Scientist: The target is a DUF3303 domain-containing protein from Nitrososphaerota: MEEINREPFVLVSVFKEDAKPEEIATAMPALSLIIDEWHNSGKMIWSGPFNDNKTSMSVIEATKSEAEEFYTKYNSTAEQFLSTYMYKWDAMPFLSLIGNKINQATLQITPEQQ

The starting binder is a nanobody, numbered sequentially rather than by an antibody scheme: ELQLVESGGGLVQAGGSLTVSCAASGRTLSSYTMAWSRQAPGKERELVAGIIWAGIALYADTVKGRFTISRDNAKNTLYLQMNSLKPEDTAMYYCAAVNRLFFDSVSDFDYWGQGTQVTVSG

Co-folded model of the target and the binder:
């Protein structure tokens, strides 16, 4: 049941203005373990920084309860130097959206033909 | 594929300064977590300095205040400026990279250069 309900979630992380390298260094082993657990289980799909030198984004695929547990653990580990936000992402696949428009245009022709 | 080539190593007197460089090709450095590590004869490779996203630089306690890691994205090059060098800084210095937001140890890095030798004499 939980596998059927797996959904994409987006984690956004933004460095705080007062982030200190020493706090980051202290937390990095724990953060690495949290991320490795999710990566190795196949739940971490994409991850990377933006080009604004401040923000990163990770896309995870999980049930709501798994995503909430991950977020709580990640945020509690990183909150001294990151502002973090998690969103359920109701993303529409680009190719599926394009394919649907093509199929809809085709279906303007009478569909009862045999 | 990302390829890393170090240069700039050499012999330097204790108390002196030296900059080593790591030129990258095949991919741009801007999205990689980058680090410098070093290995002295008979010792394990150890992380010296790292640079993560947002340009945050991190240093081992043994080099903090003496070494500066920096990245020049326009030249696709990573640098390590080493000041106040000590004989115990003598090692082969390696450039490393990985597609991770954070790192813990040398085992986290996937791409490595061949190294450049730094020798500090008294």
């Amino acid at each position: 049941m939980e596998e059927i309900n797996r959904e994409p979630f987006v984690l956004v992380s933004v460095f705080k203005e007062d982030a200190k390298p020493e706090e980051i260094a202290t937390a990095m082993p724990a953060l690495s373990l949290i991320i490795d657990e999710w990566h190795n289980s196949g739940k971490m799909i994409w991850s990377g920084p933006f080009n604004d030198n401040k923000t990163s984004m990770s896309v995870i695929e999980a049930t709501k309860s798994e995503a909430e547990e991950f977020y709580t653990k990640y945020n509690s580990t990183a909150e001294q130097f990151l502002s973090t936000y998690m969103y359920k992402w109701d993303a529409m696949p680009f190719l599926s959206l394009i394919g649907n428009k093509i199929n809809q245009a085709t279906l303007q022709i009478t569909p009862e033909q045999q | 594929e990302l390829q890393l080539v170090e240069s700039g190593g050499g012999l330097v007197q204790a108390g002196g300064s030296l900059t080593v460089s790591c030129a990258a090709s095949g991919r741009t450095l801007s999205s990689y977590t980058m680090a410098w590590s070093r290995q002295a004869p008979g010792k394990e490779r150890e992380l010296v300095a790292g640079i993560i996203w947002a340009g945050i630089a991190l240093y081992a306690d043994t080099v903090k205040g003496r070494f500066t890691i920096s990245r020049d994205n326009a030249k696709n090059t990573l640098y390590l400026q080493m000041n106040s060098l000590k004989p115990e800084d003598t090692a082969m210095y390696y450039c490393a990279a990985v597609n991770r937001l954070f790192f813990d140890s040398v085992s986290d890095f996937d791409y490595w250069g061949q190294g450049t030798q730094v020798t500090v004499s008294g």

Where do they meet?

Colleague: At a site spanning target helices and strands. The binder's CDR2 gathers around target Phe15 and reaches the helical residues Pro21, Ile24 and Met28. CDR3 lies along the helical stretch from Met28 to Asp36 and touches the strand residues Gly48 and Ser56. Every structure and outcome here reflects a computer model's prediction, not a laboratory measurement.

Scientist: The first trial makes F103E and D104V in CDR3. What happens?

Colleague: Binder Phe103 rests on target Met28, and Asp104 on target Pro29. The double mutant is a poorer predicted binder than the start, and it cannot be placed reliably on the target. Putting a charge against methionine may be costly, but the two mutations cannot be judged separately.

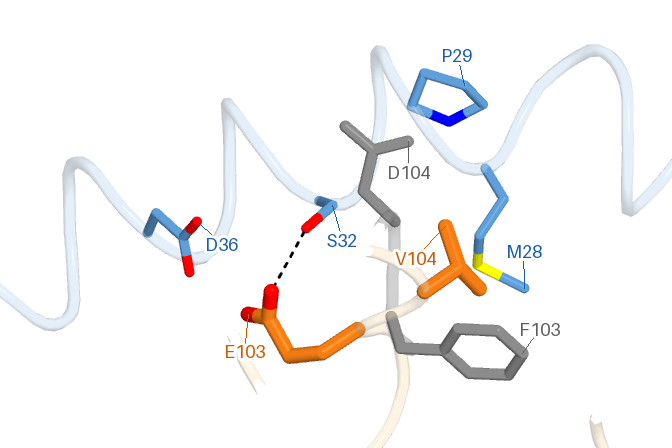
F103E and D104V by target Met28, Pro29, Ser32 and Asp36, with old side chains gray, new ones orange and target residues blue. These views use one predicted model apiece and draw its polar contacts as dashes; the discussion ignores those that don't recur across predictions.

Scientist: What about Y32L, in CDR1?

Colleague: Binder Tyr32 has no consistent contact with the target. The variant is about as good a predicted binder as the start, which remains the running best. Leucine finds no partner either, probably explaining the indifference.

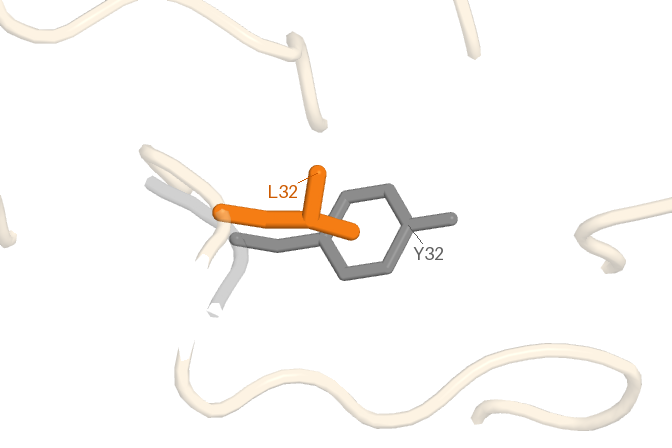
Y32L, with no target residue near enough to draw.

Scientist: And A54T, in CDR2?

Colleague: Binder Ala54 nestles against target Phe15 and Asn53. With threonine, the design is a much poorer predicted binder and has no dependable placement. A branched, polar side chain may not fit where the methyl group sits.

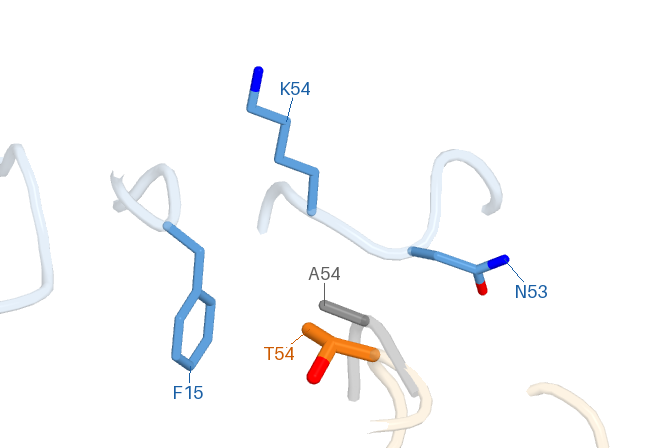
A54T beside target Phe15, Asn53 and Lys54.

Scientist: How does A54F fare at that position?

Colleague: It replaces the same methyl, next to target Phe15 and Asn53, with an aromatic ring. This is a far poorer predicted binder than the start, with no clear docking arrangement. Since a hydrophobic replacement also suffers, limited room seems likelier than polarity alone.

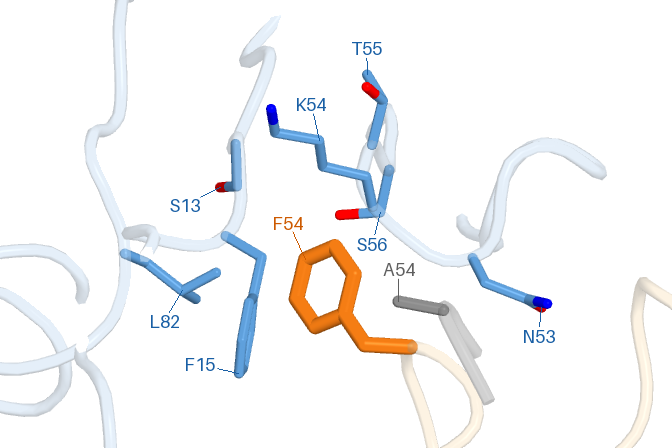
A54F among target residues including Phe15, Asn53, Ser56 and Leu82.

Scientist: What does L101S do in CDR3?

Colleague: Binder Leu101 lies over target Gly48 and Ser56. The serine version is a much poorer predicted binder, and its position is uncertain. Those small target residues probably leave a hollow that leucine fills and a short, polar serine cannot.

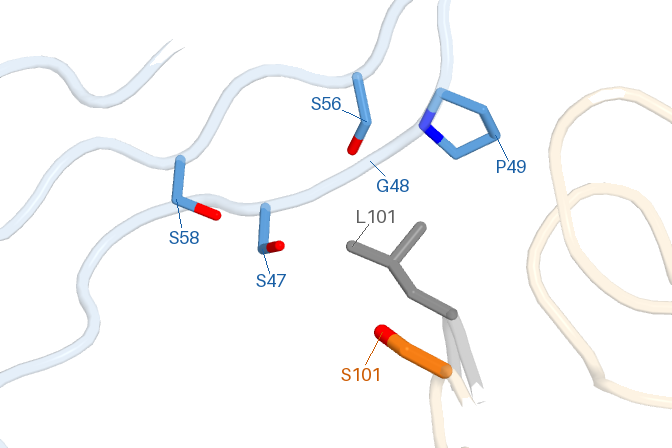
L101S near target Ser47, Gly48, Pro49, Ser56 and Ser58.

Scientist: And T33N, in CDR1?

Colleague: Binder Thr33 makes no lasting target contact. The mutant is a better predicted binder and becomes the running best, so T33N carries forward. Asn33 has no steady partner either, but other contacts shift. Binder Ile52 now meets target Phe15, Ile56 meets target Pro21, and Leu101 meets target Ile35, while binder Trp53 leaves target Ser13 and Leu82. The benefit may be indirect, through how the loops settle.

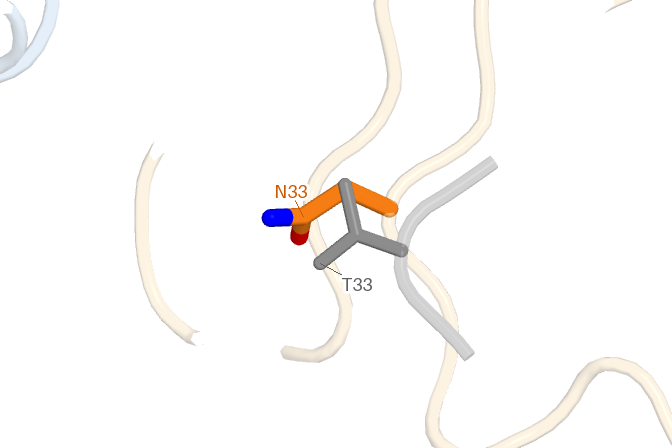
T33N, with no target residue within drawing range.

Scientist: What comes of L58K, in CDR2?

Colleague: In the running best, binder Leu58 touches target Pro21 and Met28. The result is a far poorer predicted binder. Lysine contacts target Ala25 instead, and binder Trp53 picks up target Asn53. The nonpolar proline and methionine probably favor leucine over a flexible, charged side chain.

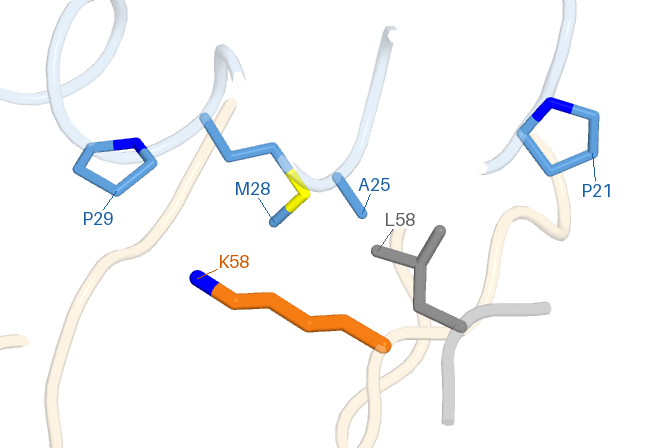
L58K alongside target Pro21, Ala25, Met28 and Pro29.

Scientist: Suppose F102L and D104N come together?

Colleague: Binder Phe102 sits among target Met28, Leu31, Ser32 and Ile35, with Asp104 against target Pro29. This combination is a much poorer predicted binder. Leu102 retains only target Leu31, and Asn104 merely grazes target Met28, Pro29 and Ser32. Binder Leu101 also moves from target Gly48 and Ser56 to Tyr74. CDR3 seems to lose its seating, though either mutation could be responsible.

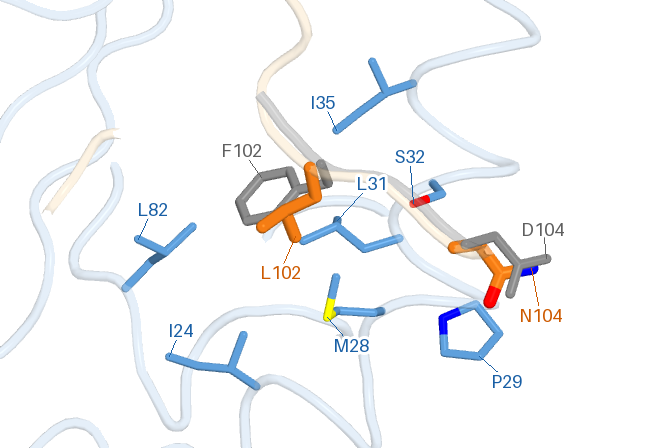
F102L and D104N with target residues including Met28, Pro29, Leu31, Ser32 and Ile35.

Scientist: How about L101F with F102Y?

Colleague: Binder Leu101 spans target Ile35, Gly48 and Ser56, while Phe102 covers the target helix around Leu31. The variant is a far poorer predicted binder, for which no trustworthy complex emerges. Both side chains grow, so crowding is plausible, but it cannot be pinned on either.

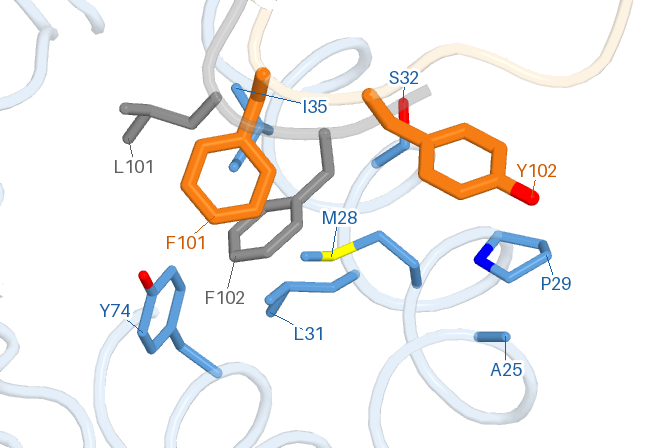
L101F and F102Y near target residues including Met28, Leu31, Ile35 and Tyr74.

Scientist: What happens with R100Y?

Colleague: Binder Arg100 forms a salt bridge with target Asp36. With tyrosine there, the nanobody is a much poorer predicted binder. Tyr100 holds no consistent target contact, suggesting that the positive charge matters for engaging the aspartate.

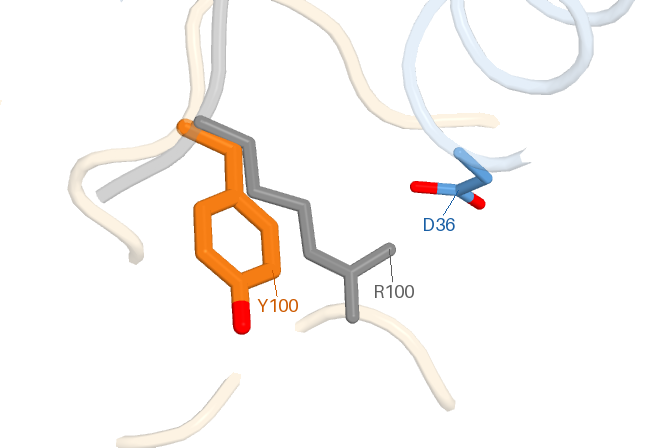
R100Y and target Asp36.

Scientist: And A57S, in CDR2?

Colleague: Binder Ala57 only brushes target Pro21. As a predicted binder the variant is essentially unchanged, and the mutation is not kept. Serine brushes the same proline, so its added hydroxyl probably has little to do.

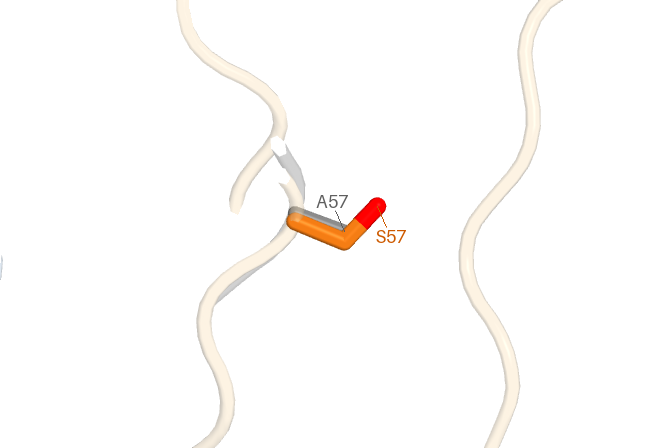
A57S, with no target residue close enough to show.

Scientist: What about L101I?

Colleague: Here an isomer replaces the leucine lying on target Ile35, Gly48 and Ser56. The outcome is a much poorer predicted binder. Ile101 keeps target Gly48 and Ser56 but trades Ile35 for Ser47, and binder Trp53 gains target Asn53. Branching closer to the backbone may stop the side chain from bridging helix and strands, so shape seems to count as well as hydrophobicity.

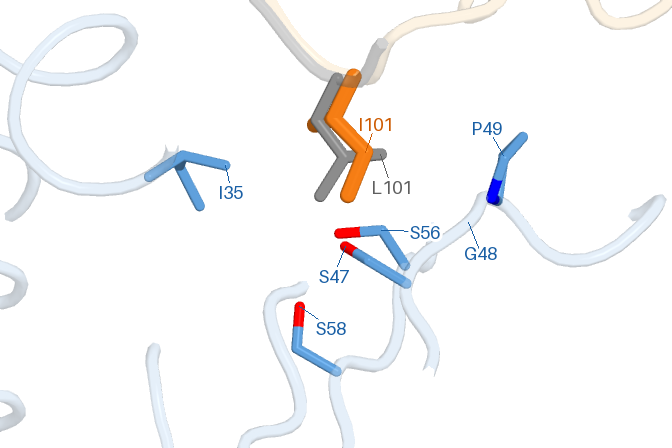
L101I amid target residues including Ile35, Ser47, Gly48 and Ser56.

Scientist: How does F102N turn out?

Colleague: It removes the binder ring that meets target Met28, Leu31, Ser32 and Ile35. That design is a far poorer predicted binder and lacks a reliable placement. A small polar amide is presumably a bad match for this largely hydrophobic helix face.

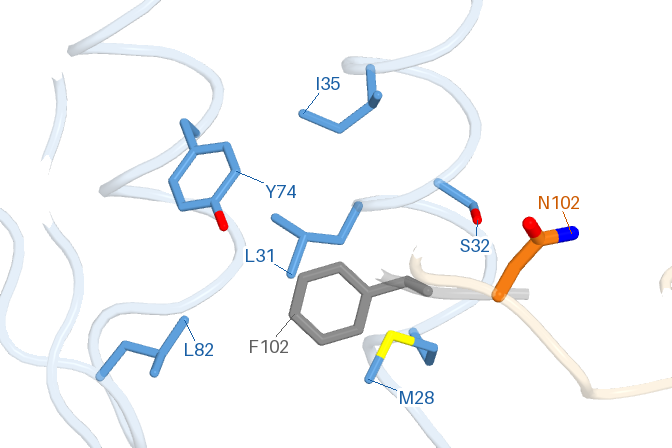
F102N facing target residues including Met28, Leu31, Ser32 and Ile35.

Scientist: And S31L together with A54L?

Colleague: Binder Ser31, in CDR1, touches target Pro49, and Ala54 touches target Phe15. Carrying both leucines, the nanobody is a much poorer predicted binder, with no well-defined complex. That fits crowding at position 54, although S31L may contribute too.

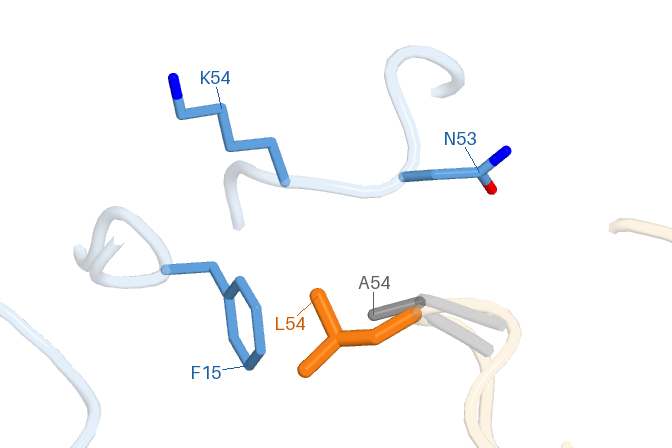
A54L next to target Phe15, Asn53 and Lys54.

Scientist: What does A54P give?

Colleague: Proline takes the place of the alanine against target Phe15. It gives a far poorer predicted binder whose orientation is unresolved. Proline is bulkier than alanine, like the other replacements here, and it may also distort the loop's backbone.

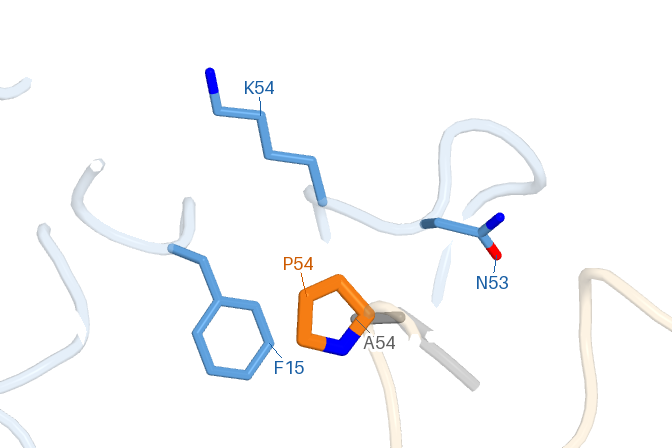
A54P with target Phe15, Asn53 and Lys54.

Scientist: What about Y32L combined with F103Y?

Colleague: Binder Tyr32 still has no regular target partner, and Phe103 rests on target Met28. This design is a better predicted binder, so both mutations join T33N in the running best. Leu32 makes no stable contact, and Tyr103 stays on target Met28. Y32L alone changed little, which hints at F103Y, but that was before T33N, so the credit is uncertain. The contacts at these positions do not explain the gain.

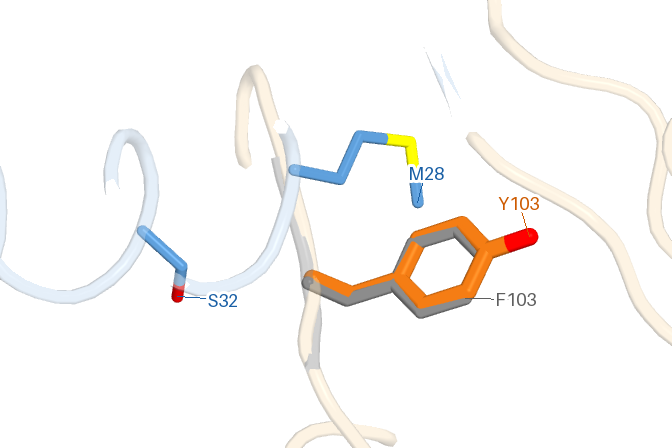
F103Y beside target Met28 and Ser32.

Scientist: How do R100K and L101M fare together?

Colleague: Binder Arg100 now hydrogen-bonds to the side chain and backbone of target Ser32, besides pairing with Asp36. Binder Leu101 covers target Ile35, Gly48, Pro49 and Ser56. The variant is a poorer predicted binder than the running best. Lysine keeps the salt bridge and the side-chain hydrogen bond but loses the backbone one. Methionine keeps only target Ile35 and Gly48, while binder Phe102 gains target Ile35. Either the missing bond or the reduced strand coverage could account for the decline.

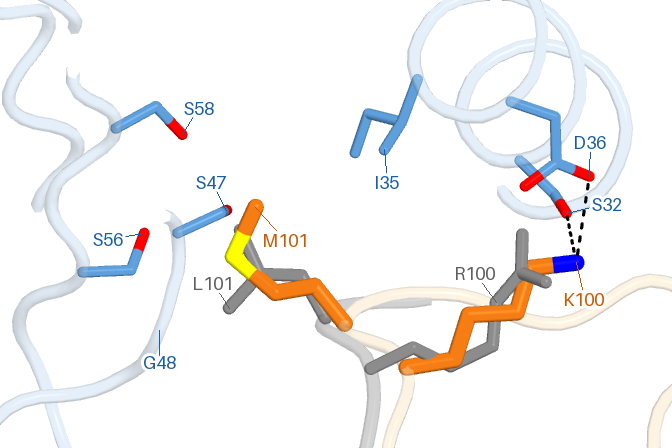
R100K and L101M near target residues including Ser32, Ile35, Asp36, Gly48 and Ser56.

Scientist: And W53F, in CDR2?

Colleague: Binder Trp53 stretches across target Phe15, Pro49, Lys54, Thr55 and Ser56. The phenylalanine version is a much poorer predicted binder. It still meets target Phe15, Pro49 and Ser56 but no longer reaches Lys54 or Thr55. This broad patch probably needs tryptophan's larger ring system.

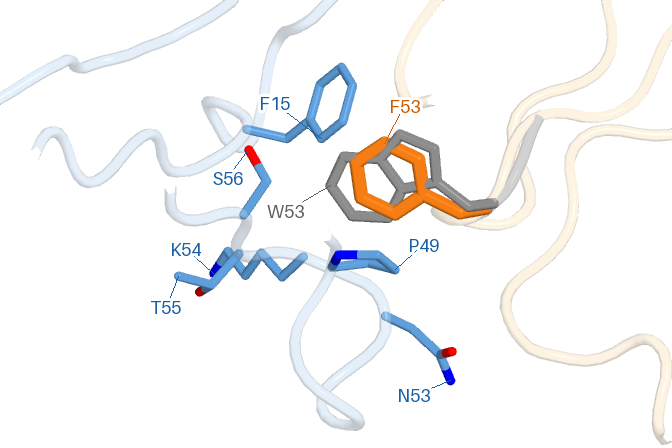
W53F among target Phe15, Pro49, Asn53, Lys54, Thr55 and Ser56.

Scientist: What happens with R100H and F102I?

Colleague: Binder Arg100 engages target Ser32 and Asp36, and Phe102 lies against target Met28, Leu31 and Ser32. The double mutant is a far poorer predicted binder, with no convincing position on the target. Histidine is shorter and mostly neutral, and isoleucine lacks a flat ring, so either or both may be to blame.

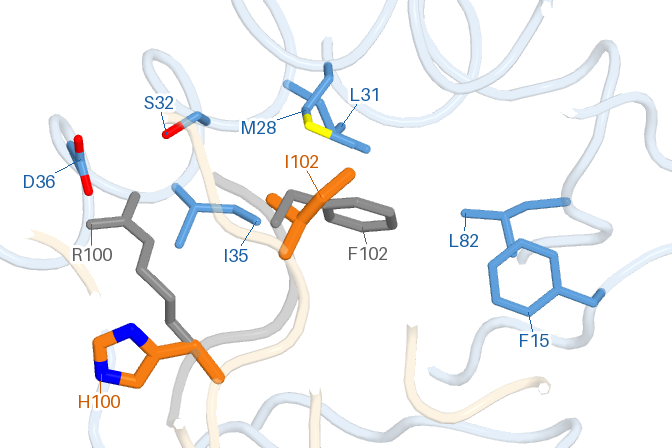
R100H and F102I by target residues including Met28, Leu31, Ser32 and Asp36.

Scientist: Which design comes out best overall?

Colleague: The one carrying Y32L, T33N and F103Y. It is a much better predicted binder than the start, and its interface is modelled with confidence. Its sequence is: ELQLVESGGGLVQAGGSLTVSCAASGRTLSSLNMAWSRQAPGKERELVAGIIWAGIALYADTVKGRFTISRDNAKNTLYLQMNSLKPEDTAMYYCAAVNRLFYDSVSDFDYWGQGTQVTVSG

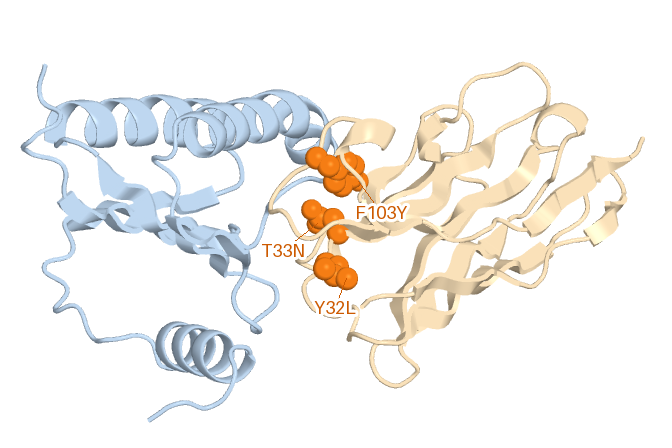
The whole final complex, with the target pale blue, the binder pale orange and side chains that differ from the start as orange spheres.

Scientist: So what does this target want from a binder?

Colleague: The predictions favor closely fitted hydrophobic side chains with a charged anchor beside them. In CDR2, that means a broad Trp53 over the target strands, a small Ala54 against target Phe15, and a nonpolar Leu58 on target Pro21 and Met28. Binder Ile52 and Ile56 also touch target Phe15, but alternatives are untested.

In CDR3, they favor Arg100 for target Ser32 and Asp36, Leu101 between helix and strands, Phe102 on the hydrophobic helix face, and an aromatic ring at 103 on target Met28, tyrosine in the best design. Asn33 in CDR1 appears to help indirectly.

They argue against enlarging binder position 54, shrinking 53, putting lysine at 58 or removing the positive charge at 100. Binder positions 101 and 102 are best left as they are, since every variant altering either is a poorer predicted binder, even with a change as subtle as leucine to isoleucine.